# Mutating a nanobody against a DUF2442 domain-containing protein

The starting design is a 126-residue nanobody (VHH) that meets its target, a DUF2442 domain-containing protein from Bacteroidota, mainly through the CDR2 and CDR3 loops.

Target: MSRLTASNVWFSENRIFMELSDGRIIGCPTQWFPRLDKAPIEQKNKWELIAGGTGVHWEDLDEDLSVEGMLTFRK

Starting design: QVQLVESGGGSVQAGGSLRLSCAASGNILLIARFGWFRQAPGKEREGVAALKTLSLRTYYADSVKGRFTVSLDNAKNTVYLQMNSLKPEDTALYYCAAKLYGYSSDYNPFEGYDYWGQGTQVTVSA

Here is the predicted structure of the unmutated complex.
């Protein structure tokens, strides 16, 4: 059984979205991630998959998001 | 739930080396960052070193840069603190801590930790 991974990431309407390997799309407010929230769109779009797709990394922002973490965030 | 168990503390003369270990168990995939902290008698607890689990980026307190190294063995779910060139002022109870993924309004690498170990004593004699 494979871990869930991200296949795509995008930003819309003050939200970050991830398309997952099981077909789900999840979205979270960008304000949960201040460095992303404050970054211009061109920096937001400079993401890369890490850890086999289980994480998303922004080198210029020093920001790491976990697919597993996005599914379990507390309100 | 995450459990953290430190080991490797002890007594050493100044200039010596020690390696601390912190074994993590439980919901370890939810750990975003490990941290090492220390508290000397009569002083506030302070951050020493931190490591982000996905990017493996590390952070150090100025007082330990160049002497301490934090690292992660993913196969063993164990984080290490290699302490070289130890000084008497490094004497303290050392704690391992873990921060889970979640909401964050500040990216200070030494804040927001959710789980803590019991601590392991390091004593450095002159």
């Amino acid at each position: 059984m494979s871990r869930l991974t991200a296949s795509n990431v995008w930003f819309s309407e003050n939200r970050i979205f991830m398309e997952l390997s099981d077909g789900r799309i999840i979205g979270c407010p960008t304000q949960w991630f201040p460095r992303l929230d404050k970054a211009p769109i061109e920096q937001k779009n400079k993401w890369e998959l890490i850890a086999g797709g289980t994480g998303v990394h922004w080198e210029d922002l020093d920001e790491d998001l976990s697919v597993e973490g996005m599914l379990t965030f507390r309100k | 739930q995450v459990q953290l168990v430190e080991s490797g503390g002890g007594s050493v003369q100044a200039g010596g080396s020690l390696r601390l270990s912190c074994a993590a168990s439980g919901n370890i995939l939810l750990i975003a960052r490990f941290g090492w902290f220390r508290q000397a008698p009569g002083k506030e607890r302070e951050g020493v070193a931190a490591l982000k689990t996905l990017s493996l980026r590390t952070y150090y307190a100025d007082s330990v840069k160049g002497r301490f190294t934090v690292s992660l063995d993913n196969a063993k779910n164990t984080v290490y603190l290699q302490m070289n060139s130890l000084k008497p002022e490094d004497t303290a109870l050392y704690y391992c801590a873990a921060k889970l993924y979640g909401y964050s309004s500040d990216y200070n690498p030494f804040e927001g930790y959710d789980y803590w170990g019991q601590g392991t004593q390091v004593t450095v004699s002159a």

Numbering is sequential along each chain, not an antibody scheme. In CDR2, Lys52, Ser55, Arg57 and Tyr59 form polar contacts around target Asp62 and Asp64, while Leu54 lies against target Ile50. In CDR3, Tyr101, Tyr103 and Tyr107 rest on target Ser66, Trp32 and Arg35, respectively.

All structures and outcomes here are computational predictions of the interface, not measurements. Each mutant is built on, and compared with, the current lead, the best design so far.

## 1. Tyr59→Asn + Tyr101→Gly + Tyr103→Arg

Tyr59 hydrogen-bonds to target Asp62, Tyr101 covers Ser66 and Gly69, and Tyr103 touches Trp32. Under these mutations, predicted affinity goes down. No reliable pose emerges, so lost aromatic packing is only a possible cause.

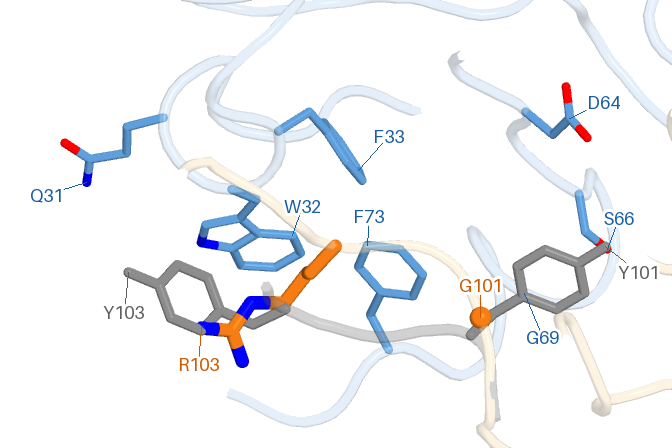
Tyr103→Arg and Tyr101→Gly overlaid on the earlier pose near target Trp32 and Ser66, with old side chains gray, new ones orange and target residues blue. Throughout, dashed lines are the polar contacts of just the one model drawn; a bond that most other predictions lack is treated as absent in the text.

## 2. Leu29→Arg + Tyr107→Met

Leu29, in CDR1, grazes target Arg3 and Ser66; Tyr107 rests on Arg35 and hydrogen-bonds to it through the backbone. All told, this mutant is predicted to bind more strongly, and it becomes the lead. Arg29 forms a salt bridge with target Glu68, and Met107 keeps the backbone bond. The new charge pair may outweigh the bridge Lys52 loses with target Asp64.

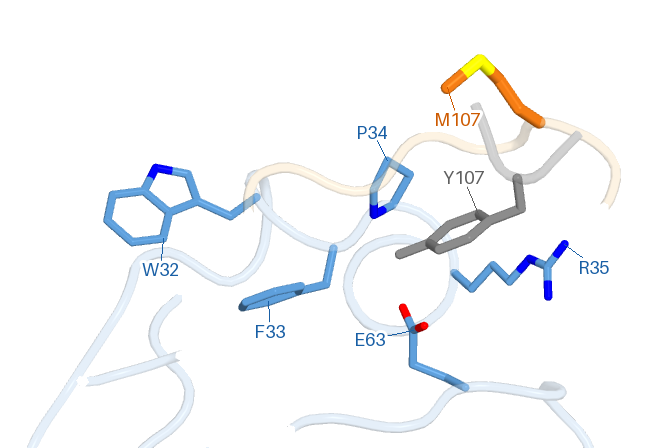
Tyr107→Met beside target Pro34 and Arg35.

## 3. Leu100→Gln + Tyr103→Phe + Asp106→Thr

In CDR3, Leu100 contacts target Arg74, Tyr103 lies against Trp32 and Phe73, and Asp106 pairs with Lys38. The mutant should bind less avidly than the lead. Phe103 keeps its aromatic neighbors, but Gln100 makes no lasting contact and Thr106 trades the salt bridge for a backbone bond to target Arg35. Losing the leucine's packing may contribute.

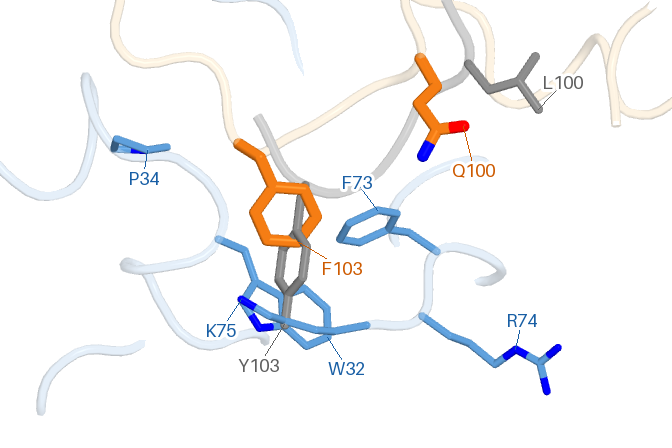
Tyr103→Phe and Leu100→Gln near target Trp32, Phe73 and Arg74.

## 4. Gly102→Thr + Ser104→Phe

Gly102 skims target Phe33, Phe73 and Arg74; Ser104 hydrogen-bonds to Glu63 and, backbone to backbone, to Trp32. The modelled complex is about as tight as the lead's. Thr102 remains peripheral, while Phe104 keeps the backbone bond and leans on target Trp32, perhaps offsetting the lost Glu63 bond.

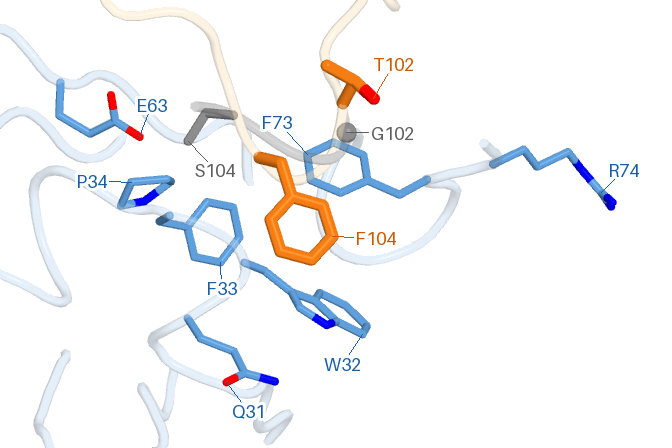
Ser104→Phe and Gly102→Thr near target Trp32, Glu63 and Phe73.

## 5. Tyr101→Phe + Gly102→Thr

Tyr101 covers target Ser66 and Gly69, and Gly102 sits loosely by Phe73. Predicted affinity holds steady. Phe101 retains Ser66 but not Gly69, and Thr102 makes only glancing contacts, suggesting that the tyrosine hydroxyl is dispensable.

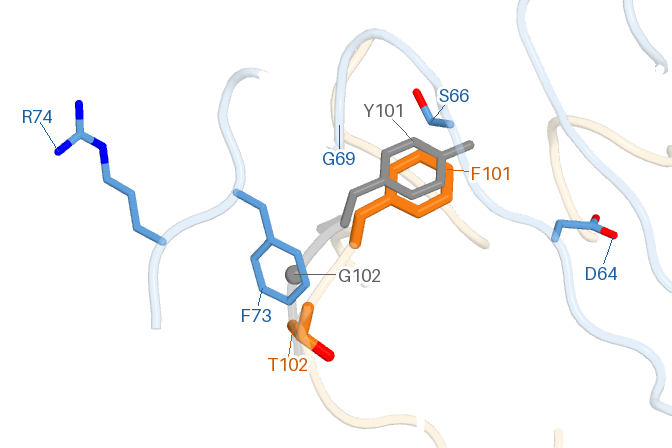
Tyr101→Phe and Gly102→Thr near target Ser66, Gly69 and Phe73.

## 6. Leu30→Ile + Leu54→Thr + Tyr103→Phe

Leu30 brushes target Glu68 and Thr72, Leu54 nestles among Ile50, Gly55, Asp64 and Ser66, and Tyr103 meets Trp32 and Phe73. Overall, the mutant is expected to bind far more weakly, and its pose is uncertain. A short, polar threonine may fill the leucine's site poorly.

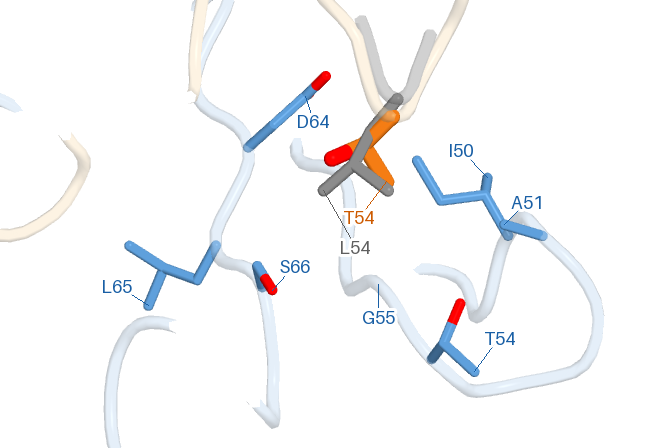
Leu54→Thr among target Ile50, Gly55, Asp64 and Ser66.

## 7. Arg29→Ser + Tyr101→His + Gly102→Phe

Arg29 pairs with target Glu68, Tyr101 covers Ser66 and Gly69, and Gly102 skims Phe73. This binder should engage less avidly than the lead. Ser29 offers Glu68 only a hydrogen bond, His101 keeps Ser66, and Phe102 reaches Phe73. Binder residues 103 and 104 lose their contacts with target Trp32, so the added bulk may displace the loop.

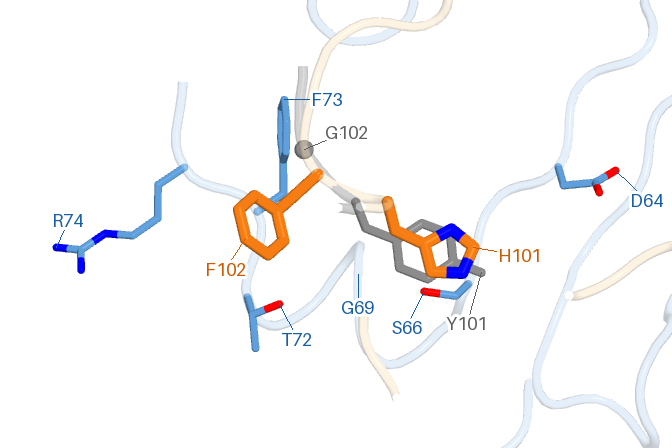
Tyr101→His and Gly102→Phe near target Ser66 and Phe73.

## 8. Leu54→His + Asp106→Glu

Leu54 occupies the site beside target Ile50, and Asp106 forms a salt bridge with Lys38. The predicted complex is much weaker than the lead's and has no dependable pose. Glutamate preserves the charge, making the polar ring at 54 the likelier culprit.

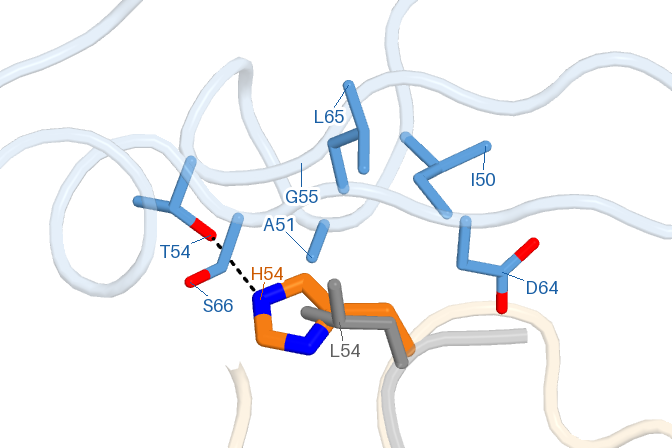
Leu54→His near target Ile50, Gly55 and Asp64.

## 9. Gly102→Ser + Ser104→Gly + Asp106→Pro

Gly102 skims target Phe73, Ser104 bonds to Trp32 and Glu63, and Asp106 pairs with Lys38. Under these mutations, computed affinity is essentially unchanged. Ser102 stays peripheral, while Gly104 and Pro106 make backbone bonds to target Trp32 and Arg35. The side-chain links to Glu63 and Lys38 therefore seem expendable.

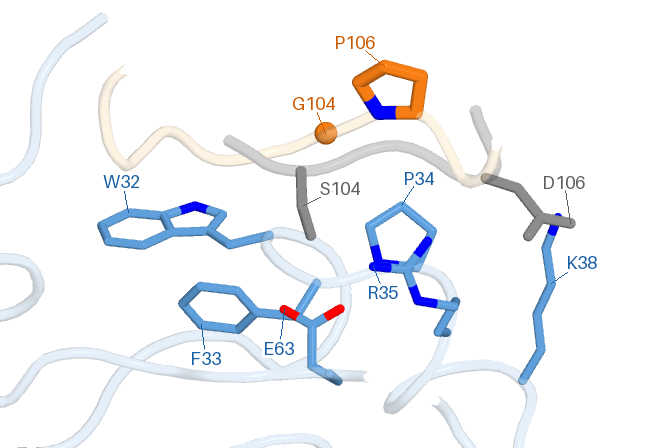
Ser104→Gly and Asp106→Pro near target Trp32, Arg35, Lys38 and Glu63.

## 10. Arg29→Tyr + Leu54→Ile + Tyr59→Ile

Arg29 pairs with target Glu68, Leu54 lies against Ile50, and Tyr59 bonds to Asp62. All told, this mutant is predicted to bind much more weakly, and it cannot be placed with confidence. Lost polar pairings or isoleucine's different branching at 54 could be responsible.

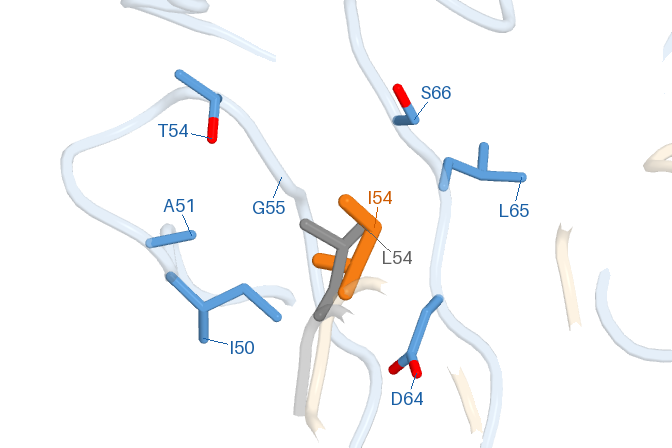
Leu54→Ile near target Ile50, Asp64 and Ser66.

## 11. Tyr103→His + Asp106→Leu

Tyr103 rests on target Trp32 and Phe73, and Asp106 pairs with Lys38. The mutant should bind less avidly than the lead. His103 merely grazes target Lys75, Leu106 makes a backbone bond to Arg35, and Ser104 loses its bond to Trp32. As in mutant 7, a looser hold on Trp32 may be the cost.

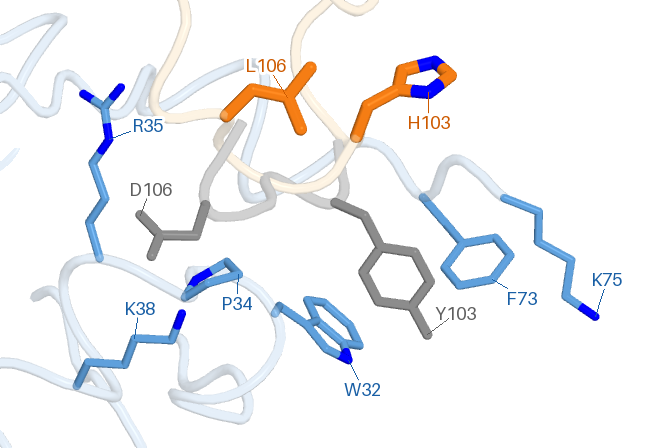
Tyr103→His and Asp106→Leu near target Trp32, Lys38 and Lys75.

## 12. Arg29→Glu + Leu30→Ile + Arg57→Pro

Arg29 and Arg57 form salt bridges with target Glu68 and Asp62, respectively, and Leu30 brushes Glu68 and Thr72. The modelled complex is far weaker than the lead's, with an unreliable pose. Glu29 could repel Glu68, and proline cannot pair with Asp62.

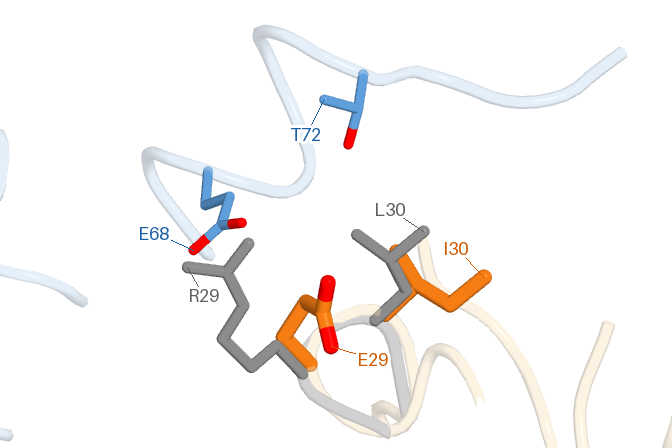
Arg29→Glu and Leu30→Ile overlaid on the earlier pose beside target Glu68 and Thr72.

## 13. Leu30→Val + Tyr101→Arg + Asp114→Ala

Leu30 brushes target Glu68 and Thr72, Tyr101 covers Ser66 and Gly69, and Asp114, in CDR3, pairs with Arg74. Predicted affinity falls sharply, and no convincing pose remains. Losing the ring or the salt bridge could matter, but their effects cannot be separated.

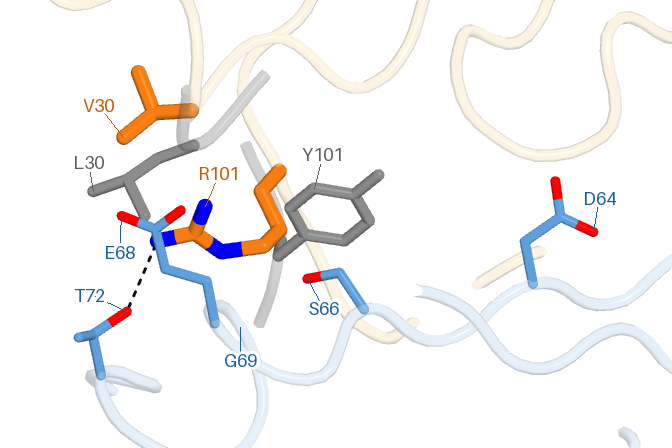
Tyr101→Arg and Leu30→Val near target Ser66, Glu68 and Thr72.

## 14. Tyr101→Asn + Ser104→Val

Tyr101 covers target Ser66 and Gly69; Ser104 bonds to Trp32 and Glu63. Overall, the mutant is expected to bind more weakly. Both new residues make only glancing contacts, and the backbone bond from 104 to Trp32 disappears. Asparagine probably offers too little surface to replace the ring.

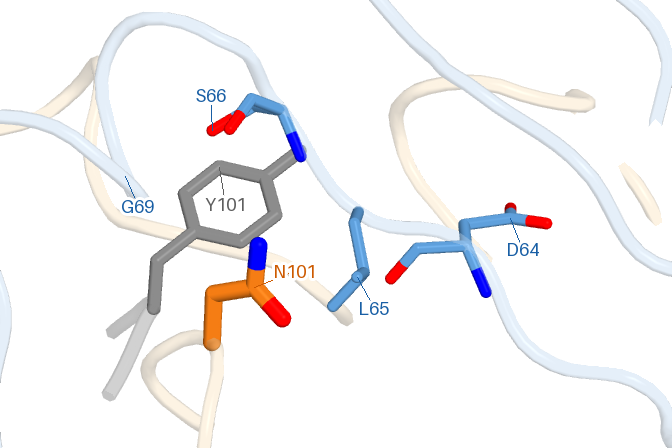
Tyr101→Asn near target Ser66 and Gly69.

## 15. Tyr101→Phe + Gly102→Thr + Ser104→Phe

Tyr101 covers target Ser66 and Gly69, Gly102 skims Phe73, and Ser104 bonds to Trp32 and Glu63. This binder should engage more avidly than the lead, which it replaces. Phe101 keeps Ser66, Thr102 has no persistent contact, and Phe104 spreads across target Gln31, Trp32 and Pro34 while retaining its backbone bond. Lys52 regains its bridge to target Asp64. Since mutants 4 and 5 were neutral, the two phenylalanines appear to help jointly.

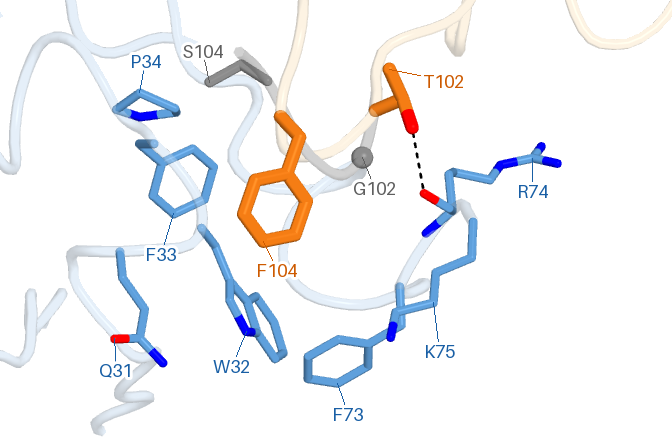
Ser104→Phe and Gly102→Thr near target Gln31, Trp32, Pro34 and Phe73.

## 16. Leu54→Phe + Tyr103→Phe + Phe104→Lys

Leu54 lies against target Ile50, Tyr103 spans Trp32, Phe33 and Phe73 to Lys75, and Phe104 covers Gln31, Trp32 and Pro34. The predicted complex is far less tight than the lead's. Phe54 adds target Ala51 and Thr54, and Phe103 trades Arg74 and Lys75 for Met70. Lys104 loses both close packing and the backbone bond, so a charged chain may suit the Trp32 surface poorly.

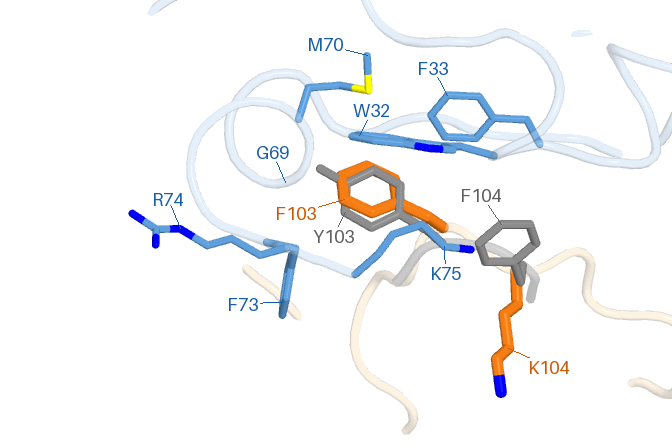
Tyr103→Phe and Phe104→Lys near target Trp32, Met70 and Phe73.

## 17. Tyr103→Thr + Asp106→Thr

Tyr103 contacts target Trp32, Phe33, Phe73, Arg74 and Lys75, whereas Asp106 now only grazes Arg35. Under these mutations, predicted affinity rises sharply, giving a new lead. Neither threonine makes more than light contact, so the explanation is probably indirect. Removing the ring may let CDR3 reseat: Thr102 now lies against target Gly69, Thr72 and Phe73, and Phe104 against Trp32, Phe73 and Lys75.

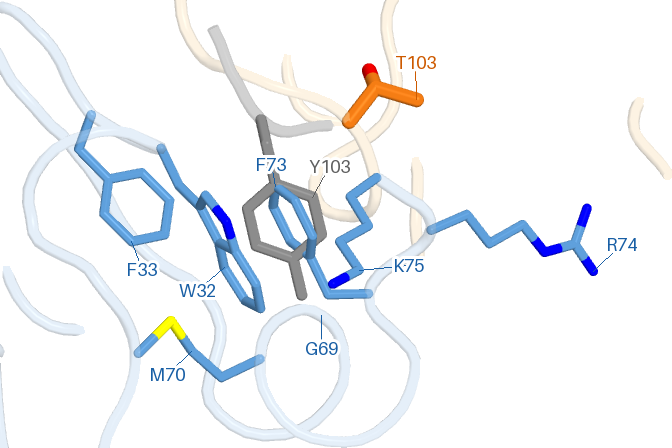
Tyr103→Thr near target Trp32, Phe73 and Arg74.

## 18. Phe101→His + Thr103→Tyr

Phe101 lies along target Asp64, Leu65 and Ser66, and Thr103 skims Phe73 and Arg74. All told, this mutant is predicted to bind far more weakly. His101 keeps only Ser66. Tyr103 returns to target Trp32, Phe33 and Phe73 and bonds to the Met70 backbone, but Thr102 leaves Gly69. The ring may undo the reseating, although histidine could share the blame.

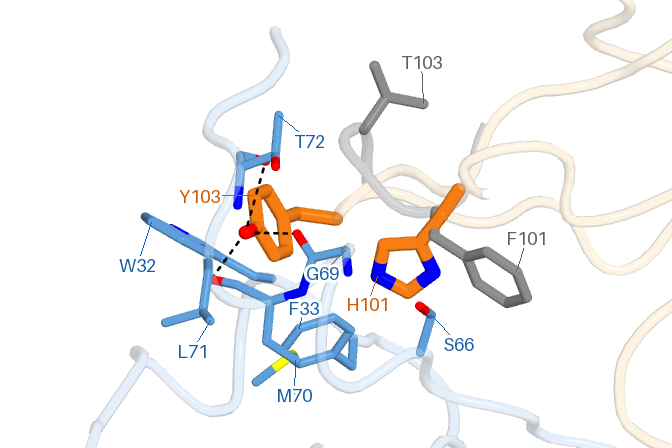
Thr103→Tyr and Phe101→His near target Trp32, Ser66 and Met70.

## 19. Arg29→Tyr + Thr103→Glu

Arg29 pairs with target Glu68 while lying against the like-charged Arg3, and Thr103 skims Phe73 and Arg74. The mutant should bind less avidly than the lead. Tyr29 keeps only Arg3, Glu103 forms no bridge to Arg74, and Thr102 loses target Gly69. The missing Glu68 pairing is a plausible cause.

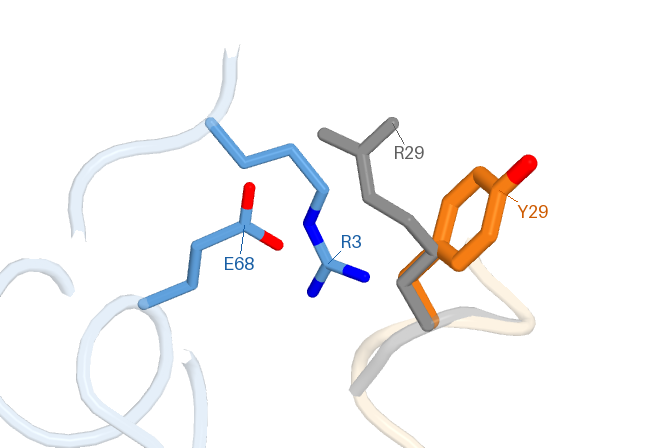
Arg29→Tyr beside target Arg3 and Glu68.

## The final design and what the target favors

Mutant 17 is the best overall, with a confidently modelled interface and far stronger predicted binding than the start. It carries Leu29→Arg + Tyr101→Phe + Gly102→Thr + Tyr103→Thr + Ser104→Phe + Asp106→Thr + Tyr107→Met.

Final design: QVQLVESGGGSVQAGGSLRLSCAASGNIRLIARFGWFRQAPGKEREGVAALKTLSLRTYYADSVKGRFTVSLDNAKNTVYLQMNSLKPEDTALYYCAAKLFTTFSTMNPFEGYDYWGQGTQVTVSA

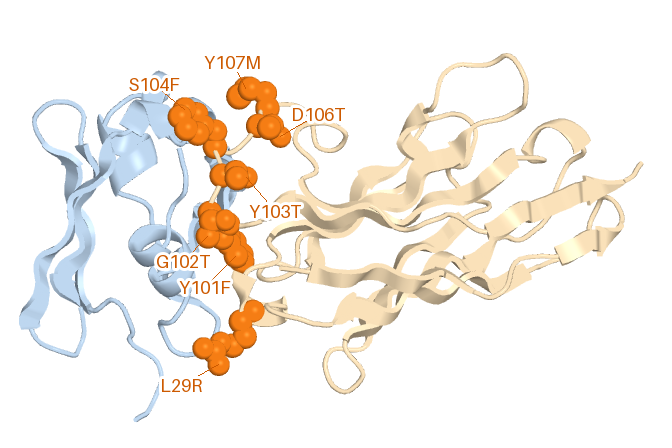
The final complex, with the target pale blue, the binder pale orange and side chains that differ from the start as orange spheres.

The predictions favor charged and polar partners for the target's acidic residues: Arg29 for Glu68, Lys52, Arg57 and Tyr59 for Asp62, and Ser55 for Asp64. They also favor leucine at binder position 54, against target Ile50. Every mutant altering Leu54 or Leu30 fares far worse, though each carries other changes.

In CDR3, the preferred arrangement places phenylalanines at 101, along target Asp64 to Ser66, and at 104, against Trp32 and Phe73, with small threonines between them and at 106. Backbone hydrogen bonds from Thr102, Ser105 and Met107 to target Arg74, Trp32 and Arg35, respectively, secure the loop.

The predictions argue against losing the positive charge at 29, placing polar residues or glycine at 101, putting lysine or valine at 104, and keeping a large ring at 103 once both phenylalanines are present. A side chain with extensive contacts of its own may still keep its neighbors from fitting well.